Shaping a minibinder against a Marinimicrobia lipocalin-like protein

The surface covered by the binder was a stretch of beta strands bearing aromatic and aliphatic side chains, bordered by loops rich in polar and charged residues. It belonged to the target, a lipocalin-like domain-containing protein from a Marinimicrobia bacterium.

Target sequence: MKLFTILFTLMMMSCTISNESVINGAWQYVSGNYKSDDSTTNITSDDVKSIKIYSNNHYSLITQFVSSDNFFAHSGLFNLDGESYTESFKIHKNTEKIGKSETFRYELNNNQLIISNDYMREVWEKIEE

Starting binder, a helical design of 67 residues: DEDIEEILERIAKALIQRFGGGFDPDFILLILNKLLKRYSDDDPSDPERRKKLKATLERVAQEVKSL

All structures and binding outcomes here were computed, and none was measured. Each step introduced one or more mutations into the incumbent, the best binder so far, and these were carried forward only if the variant displaced it.

Step 1. The mutation p.Arg18Ser removed a helix 1 arginine that formed a salt bridge with target Asp37 and rested against Tyr119. The variant was predicted to bind about as well as the incumbent and was set aside. Serine still touched target Tyr119, and its backbone hydrogen-bonded to Asn117, perhaps offsetting the lost bridge.

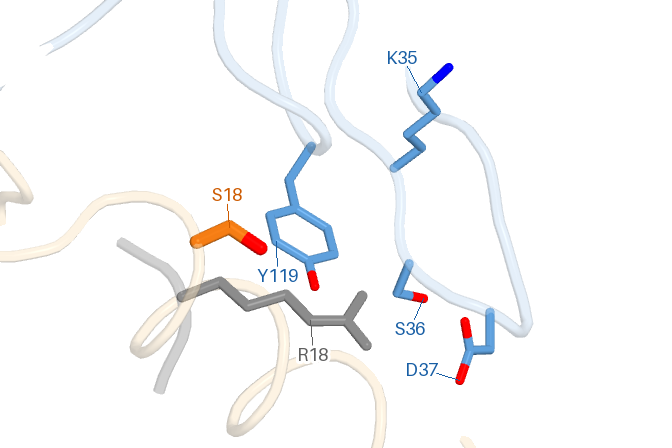
The site of p.Arg18Ser, with the old side chain gray, the new one orange, and target Lys35, Ser36, Asp37 and Tyr119 blue. Dashes in these pictures mark polar contacts in a single prediction; the text follows the consensus of the predictions, so the two can differ.

Step 2. Here p.Ile11Leu and p.Arg18Glu altered residues touching target Asp38 and Asp37, respectively, while p.Phe27Leu removed a helix 2 ring lying among target Tyr34, Ile43, Val48 and Phe65. Judged against the incumbent, the set conferred diminished predicted binding and was dropped. No reliable arrangement of the complex emerged, so charge repulsion at target Asp37 and lost aromatic packing remained conjectures.

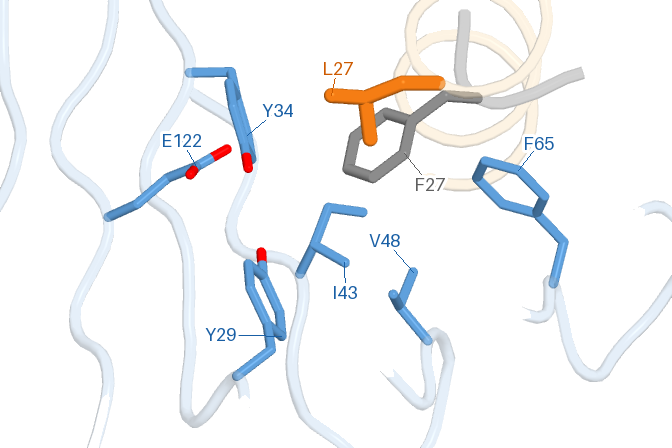
The mutation p.Phe27Leu among target Tyr34, Ile43, Val48 and Phe65.

Step 3. In helix 1, p.Ala14Gln lengthened a residue that only grazed target Ser36. Relative to the incumbent, modelled binding improved, and the mutation was kept. Glutamine lay against target Ser36 and Asp37 and hydrogen-bonded to both the backbone and side chain of Asp37. Its amide probably suited a polar loop that alanine could scarcely reach.

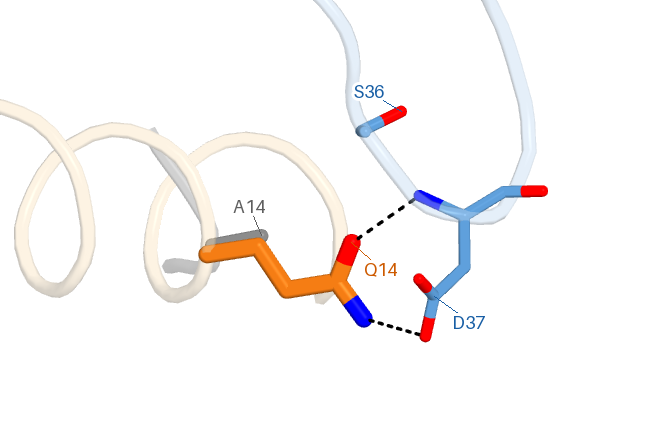
The mutation p.Ala14Gln beside target Ser36 and Asp37.

Step 4. The mutation p.Ile4Ala changed a helix 1 residue with no lasting target contact, and p.Gly22Tyr replaced a loop glycine that brushed target Glu102. The variant's predicted grip was tighter than before, and it became the incumbent. Tyrosine settled among target His74, Glu87, Phe89, Glu102 and Phe104, hydrogen-bonding to target Lys52 and Glu87. Filling this partly aromatic, partly charged site was the likely benefit, although the mutations were never separated.

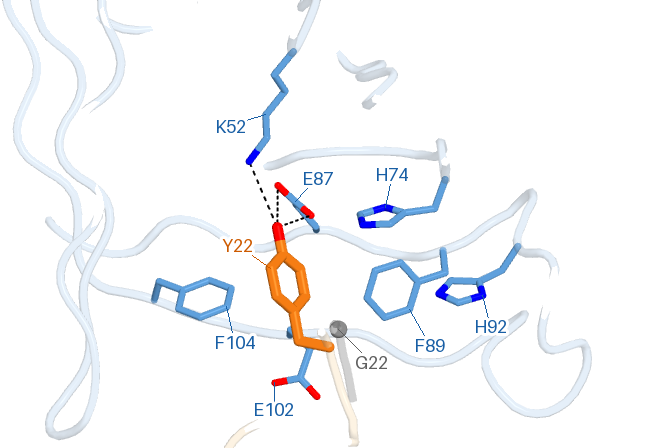
The mutation p.Gly22Tyr with target Lys52, His74, Glu87, Phe89, Glu102 and Phe104.

Step 5. This step combined p.Arg18Tyr, at the salt bridge to target Asp37, with two helix 2 mutations: p.Asp26Glu, where aspartate met target Phe65 and Asn70, and p.Leu35Met, where leucine skimmed target Ser39 and Thr41. The variant was expected to bind more avidly than the incumbent and replaced it. Tyrosine hydrogen-bonded to target Asp37, glutamate added a hydrogen bond to target Ser68, and methionine stretched along target Lys35, Ser36 and Ser39 to Thr41. Longer reach may have helped, but no single mutation could be credited.

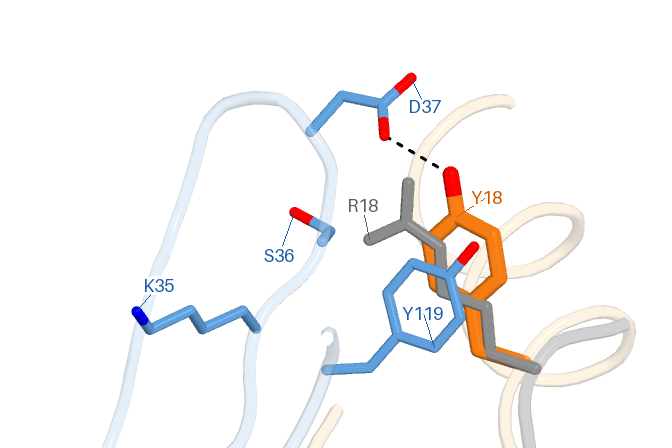
The mutation p.Arg18Tyr near target Ser36, Asp37 and Tyr119.

Step 6. The mutations p.Tyr18Met and p.Tyr22His removed tyrosines bonded to target Asp37 and Glu87, respectively, and p.Asp24Phe removed a loop aspartate paired with target Lys93. Against the incumbent, they conferred greatly diminished predicted binding and were discarded. The binder could not be placed with confidence, so the loss of those polar partnerships was only a plausible cause.

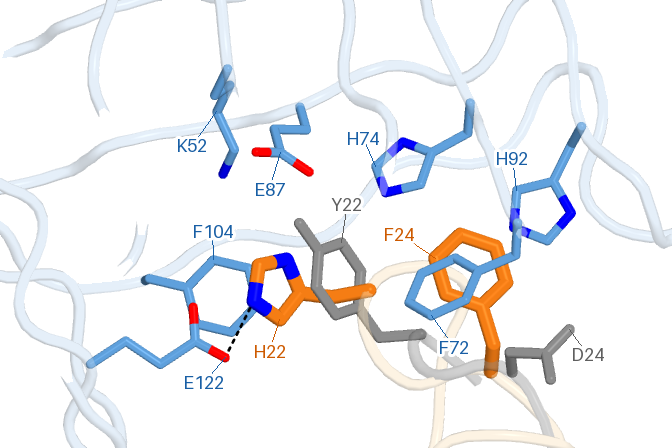
The mutations p.Tyr22His and p.Asp24Phe with target Phe72, His74, Glu87 and Phe104.

Step 7. The loop mutation p.Phe23Tyr modified a ring touching target Tyr34 and Met120, while p.Lys37Glu and p.Lys52Glu reversed charges on helices 2 and 3 that had no steady target partner. Computed binding persisted essentially unchanged, and the incumbent stayed. Tyrosine hydrogen-bonded to target Glu122 but left Met120, and binder Lys34 lost its bond to the backbone of target Asn42. Gains and losses may have cancelled.

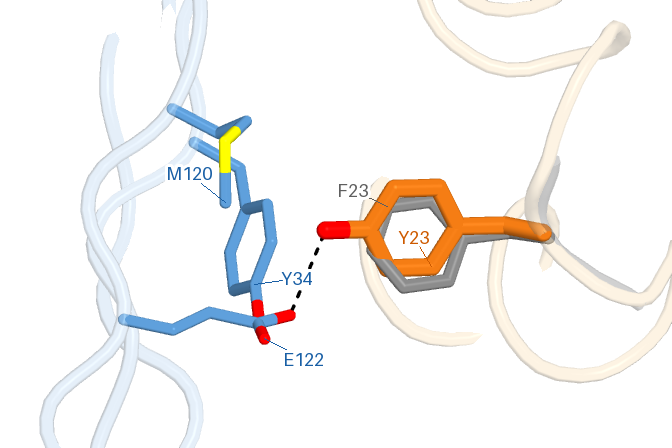
The mutation p.Phe23Tyr beside target Tyr34, Met120 and Glu122.

Step 8. Together, p.Gln14Tyr, p.Tyr22Arg and p.Glu26Ser replaced hydrogen-bond partners of target Asp37, Glu87 and Ser68, respectively. The modelled grip was far looser than before, and the variant was dropped. Arginine formed salt bridges with target Glu87 and Glu122 but sat near the positive target Lys52, while the hydrogen bonds to Asp37 and Ser68 disappeared. The new charge pairs apparently could not repay these costs.

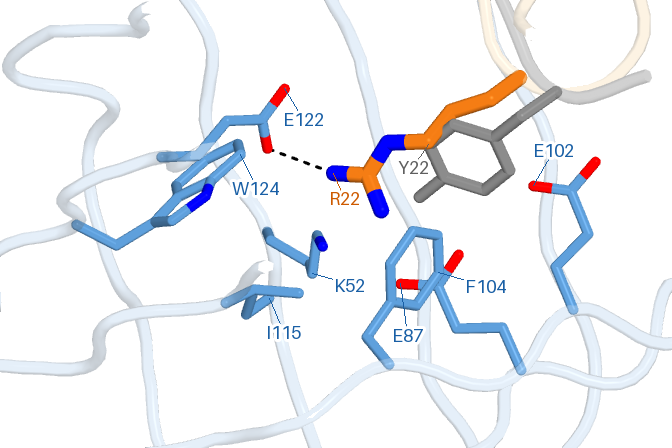
The mutation p.Tyr22Arg among target Lys52, Glu87, Phe104 and Glu122.

Step 9. The mutation p.Gln14Ile removed the amide bonded to target Asp37, and p.Leu30Phe enlarged a helix 2 residue resting on target Ile43. The variant was predicted to bind much less avidly than the incumbent and was rejected. No trustworthy model of its contacts resulted. Isoleucine's inability to form side-chain hydrogen bonds may have mattered, as may crowding by phenylalanine.

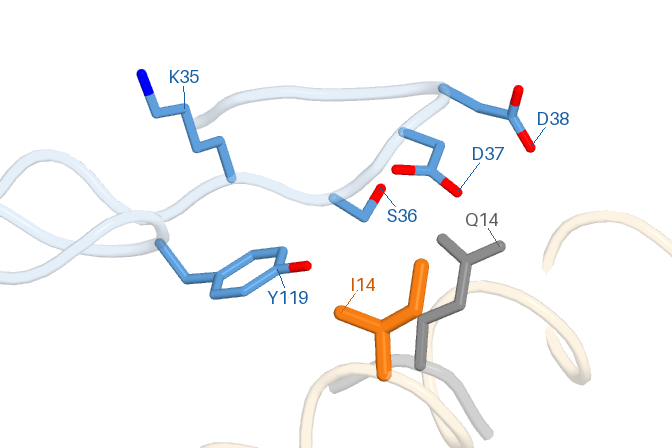
The mutation p.Gln14Ile near target Ser36, Asp37 and Asp38.

Step 10. Here p.Gly21Arg replaced a loop glycine whose backbone bonded to target Lys97, and p.Leu30Met changed the leucine on target Ile43. Judged against the incumbent, the pair conferred no clear change in predicted binding and was not kept. Arginine preserved the backbone bond and paired with target Glu102. Methionine extended to target Val48 and Phe65, while binder Phe27 lost contact with target Ile43. The contacts did not explain why no net gain followed.

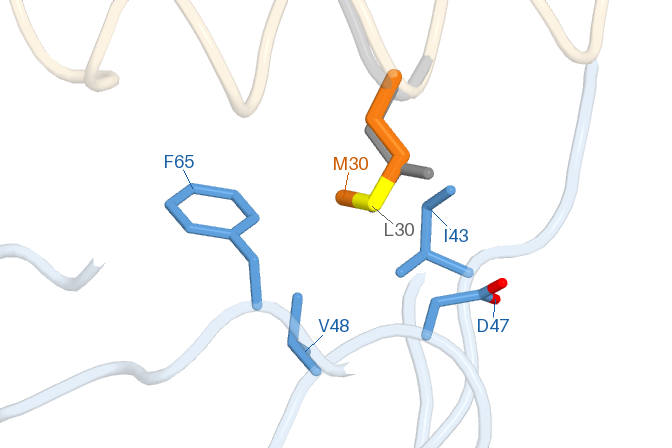
The mutation p.Leu30Met with target Ile43, Asp47, Val48 and Phe65.

Step 11. This step joined p.Gln14Lys, beside target Asp37, p.Phe19Lys, at a helix 1 ring against target Tyr34, Tyr119 and Met120, and p.Leu30Ser, over target Ile43. Relative to the incumbent, computed binding deteriorated sharply, and the set was discarded. The binder's placement was uncertain, but putting charged or polar groups against nonpolar patches was a likely liability.

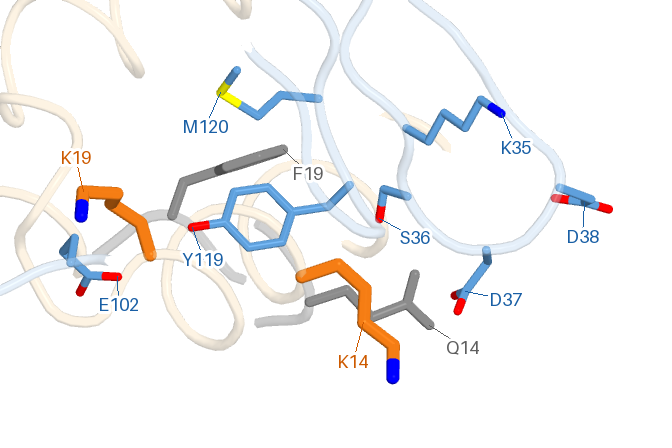
The mutations p.Gln14Lys and p.Phe19Lys near target Ser36, Asp37, Tyr119 and Met120.

Step 12. On its own, p.Phe23Tyr added a hydroxyl to the ring touching target Tyr34 and Met120. The predicted grip was scarcely tighter or looser than before, so the incumbent remained. Tyrosine again exchanged contact with target Met120 for a hydrogen bond to Glu122, seemingly an even trade.

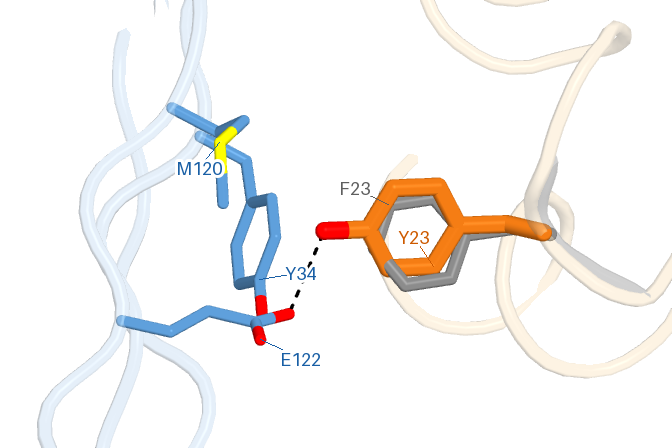
The mutation p.Phe23Tyr with target Tyr34, Met120 and Glu122.

Step 13. The mutations p.Ile11Leu and p.Leu67His changed residues that grazed target Ser36 and Asn94, respectively. With them came p.Glu26Asn, at the bonds to target Ser68 and Asn70, and p.Ile31Tyr, where helix 2 met target Tyr34 and Ile43. The variant was expected to bind far less avidly than the incumbent and was dropped. The new tyrosine bonded to target Ser39 but left Ile43, asparagine missed target Ser68, and binder Tyr22 lost its hydrogen bond to target Glu87. Extra bulk at binder position 31 may have shifted the interface.

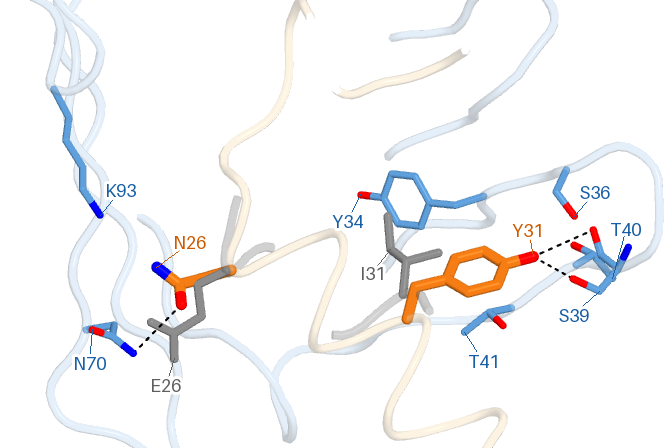
The mutations p.Ile31Tyr and p.Glu26Asn with target Tyr34, Ser39, Thr41 and Asn70.

Step 14. In helix 3, p.Thr56Val replaced a threonine with no persistent target contact. Compared with the incumbent, it conferred no appreciable change in modelled binding and was not retained. Valine found no steady partner either, which probably explained the result.

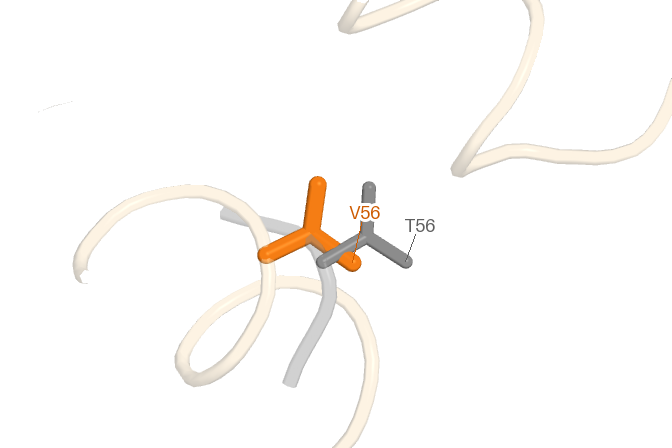
The mutation p.Thr56Val, with no target residue close enough to be drawn.

Step 15. Here p.Gln14Trp replaced the partner of target Asp37, p.Gly20Glu and p.Gly21Ile replaced loop glycines whose backbones bonded to target Lys97, and p.Glu26Tyr replaced the partner of target Ser68 and Asn70. Predicted binding deteriorated greatly relative to the incumbent, which stayed. Tryptophan bonded to the backbone of target Lys35, and isoleucine touched target Phe89. However, the hydrogen bonds to target Asp37, Ser68 and Asn70 vanished, as did that from binder position 21. Bulk seemed a poor substitute for polar fit.

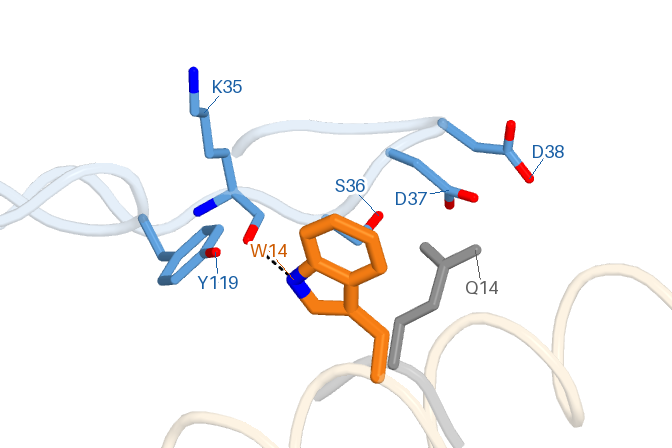
The mutation p.Gln14Trp beside target Lys35, Ser36, Asp37 and Tyr119.

Step 16. The mutation p.Glu26Asp shortened the acid bonded to target Ser68 and Asn70, and p.Ile31Leu reshaped the residue on target Tyr34 and Ile43. The computed grip was about as tight as before, and neither was kept. Aspartate held target Asn70 but lost Ser68, while leucine retained isoleucine's partners. The bond to target Ser68 therefore appeared dispensable.

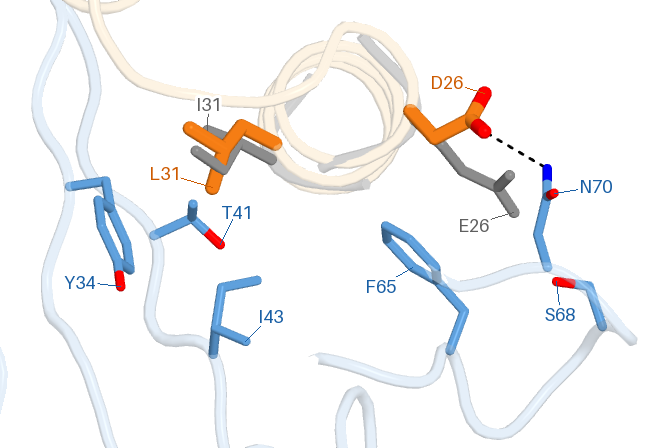
The mutations p.Glu26Asp and p.Ile31Leu with target Tyr34, Ile43, Phe65, Ser68 and Asn70.

Step 17. The mutations p.Phe19Leu and p.Phe23Tyr changed rings that both touched target Tyr34 and Met120, while p.Ile7Phe and p.Arg38Asn changed helical residues without steady target contacts. The variant was predicted to bind more avidly and became the incumbent. Leucine kept the old ring's partners, and tyrosine now bonded to target Glu122 without leaving Met120. Binder Phe7 and Asn38 only skimmed the target. Since p.Phe23Tyr alone had been neutral, the smaller leucine may have made room for it, though no variant isolated that pairing.

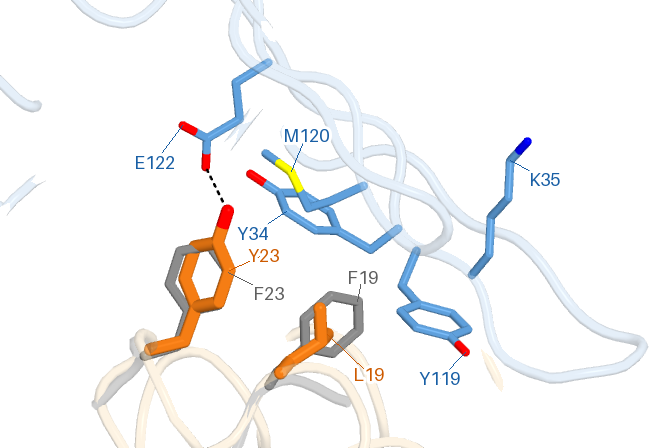
The mutations p.Phe19Leu and p.Phe23Tyr among target Tyr34, Tyr119, Met120 and Glu122.

Step 18. Here p.Asp24Val removed the acid paired with target Lys93, and p.Ile31Arg replaced the isoleucine on target Tyr34 and Ile43. Judged against the incumbent, they conferred severely diminished predicted binding and were rejected. Valine kept only target Phe72, and binder Glu26 turned from target Ser68 and Asn70 toward Lys93. Arginine hydrogen-bonded to target Ser39, Thr41 and the Tyr34 backbone, which probably failed to compensate for lost packing against Tyr34 and the rearranged polar contacts.

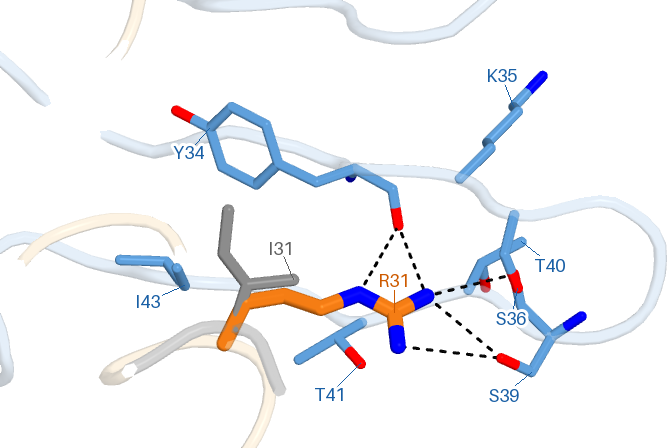
The mutation p.Ile31Arg near target Tyr34, Ser39, Thr41 and Ile43.

Step 19. This step combined p.Gly21Arg, p.Asp24Met and p.Glu26Leu, at polar links to target Lys97, Lys93 and Asn70, respectively, with p.Met35Glu, where methionine lay along target Lys35 and Ser39 to Thr41. Relative to the incumbent, modelled binding deteriorated, and the set was dropped. Arginine again paired with target Glu102, and glutamate hydrogen-bonded to target Ser39 and Thr41. These gains were probably outweighed by lost polar bonds at binder positions 24 and 26 and lost packing at position 35.

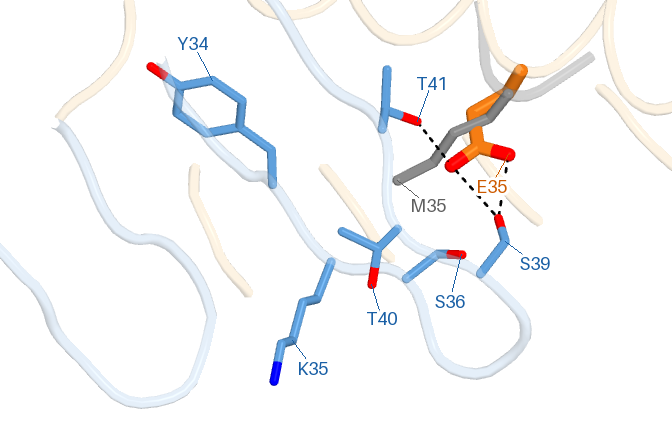
The mutation p.Met35Glu with target Lys35, Ser39, Thr40 and Thr41.

The best design overall came from step 17 and also carried the mutations of steps 3, 4 and 5. It was predicted to bind far better than the starting binder, with a confidently modelled interface.

Final sequence: DEDAEEFLERIAKQLIQYLGGYYDPEFILLILNKMLKNYSDDDPSDPERRKKLKATLERVAQEVKSL

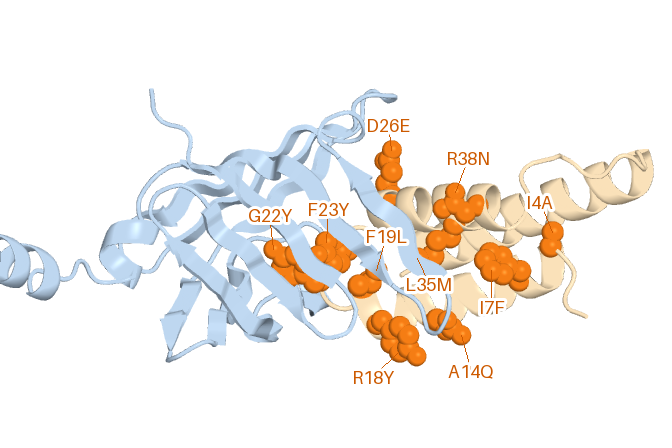
The whole final complex, with the target pale blue, the binder pale orange and the side chains that differ from the start as orange spheres.

The predictions favored a nonpolar center, with binder Leu19, Phe27, Leu30 and Ile31 covering target Tyr34, Ile43, Val48, Phe65, Tyr119 and Met120, and binder Met35 lying alongside. Methionine at binder position 30 and leucine at 31 were tolerated. In the binder's loop, they favored Tyr22 in the site around target Glu87 and Phe104, and Tyr23 reaching target Glu122, although the latter accompanied a gain only when Leu19, Phe7 and Asn38 came with it.

Around that center, the predictions favored matched polar groups: binder Gln14 and Tyr18 for target Asp37, binder Asp24 for target Lys93, and an acid at binder position 26 for target Asn70. They disfavored variants that replaced binder Gln14, Tyr22 or Asp24, put a charge at positions 19, 31 or 35, or placed a large ring at 31. Each of those warnings rested on mutations made in combination, so the cost of any one alone remained an inference.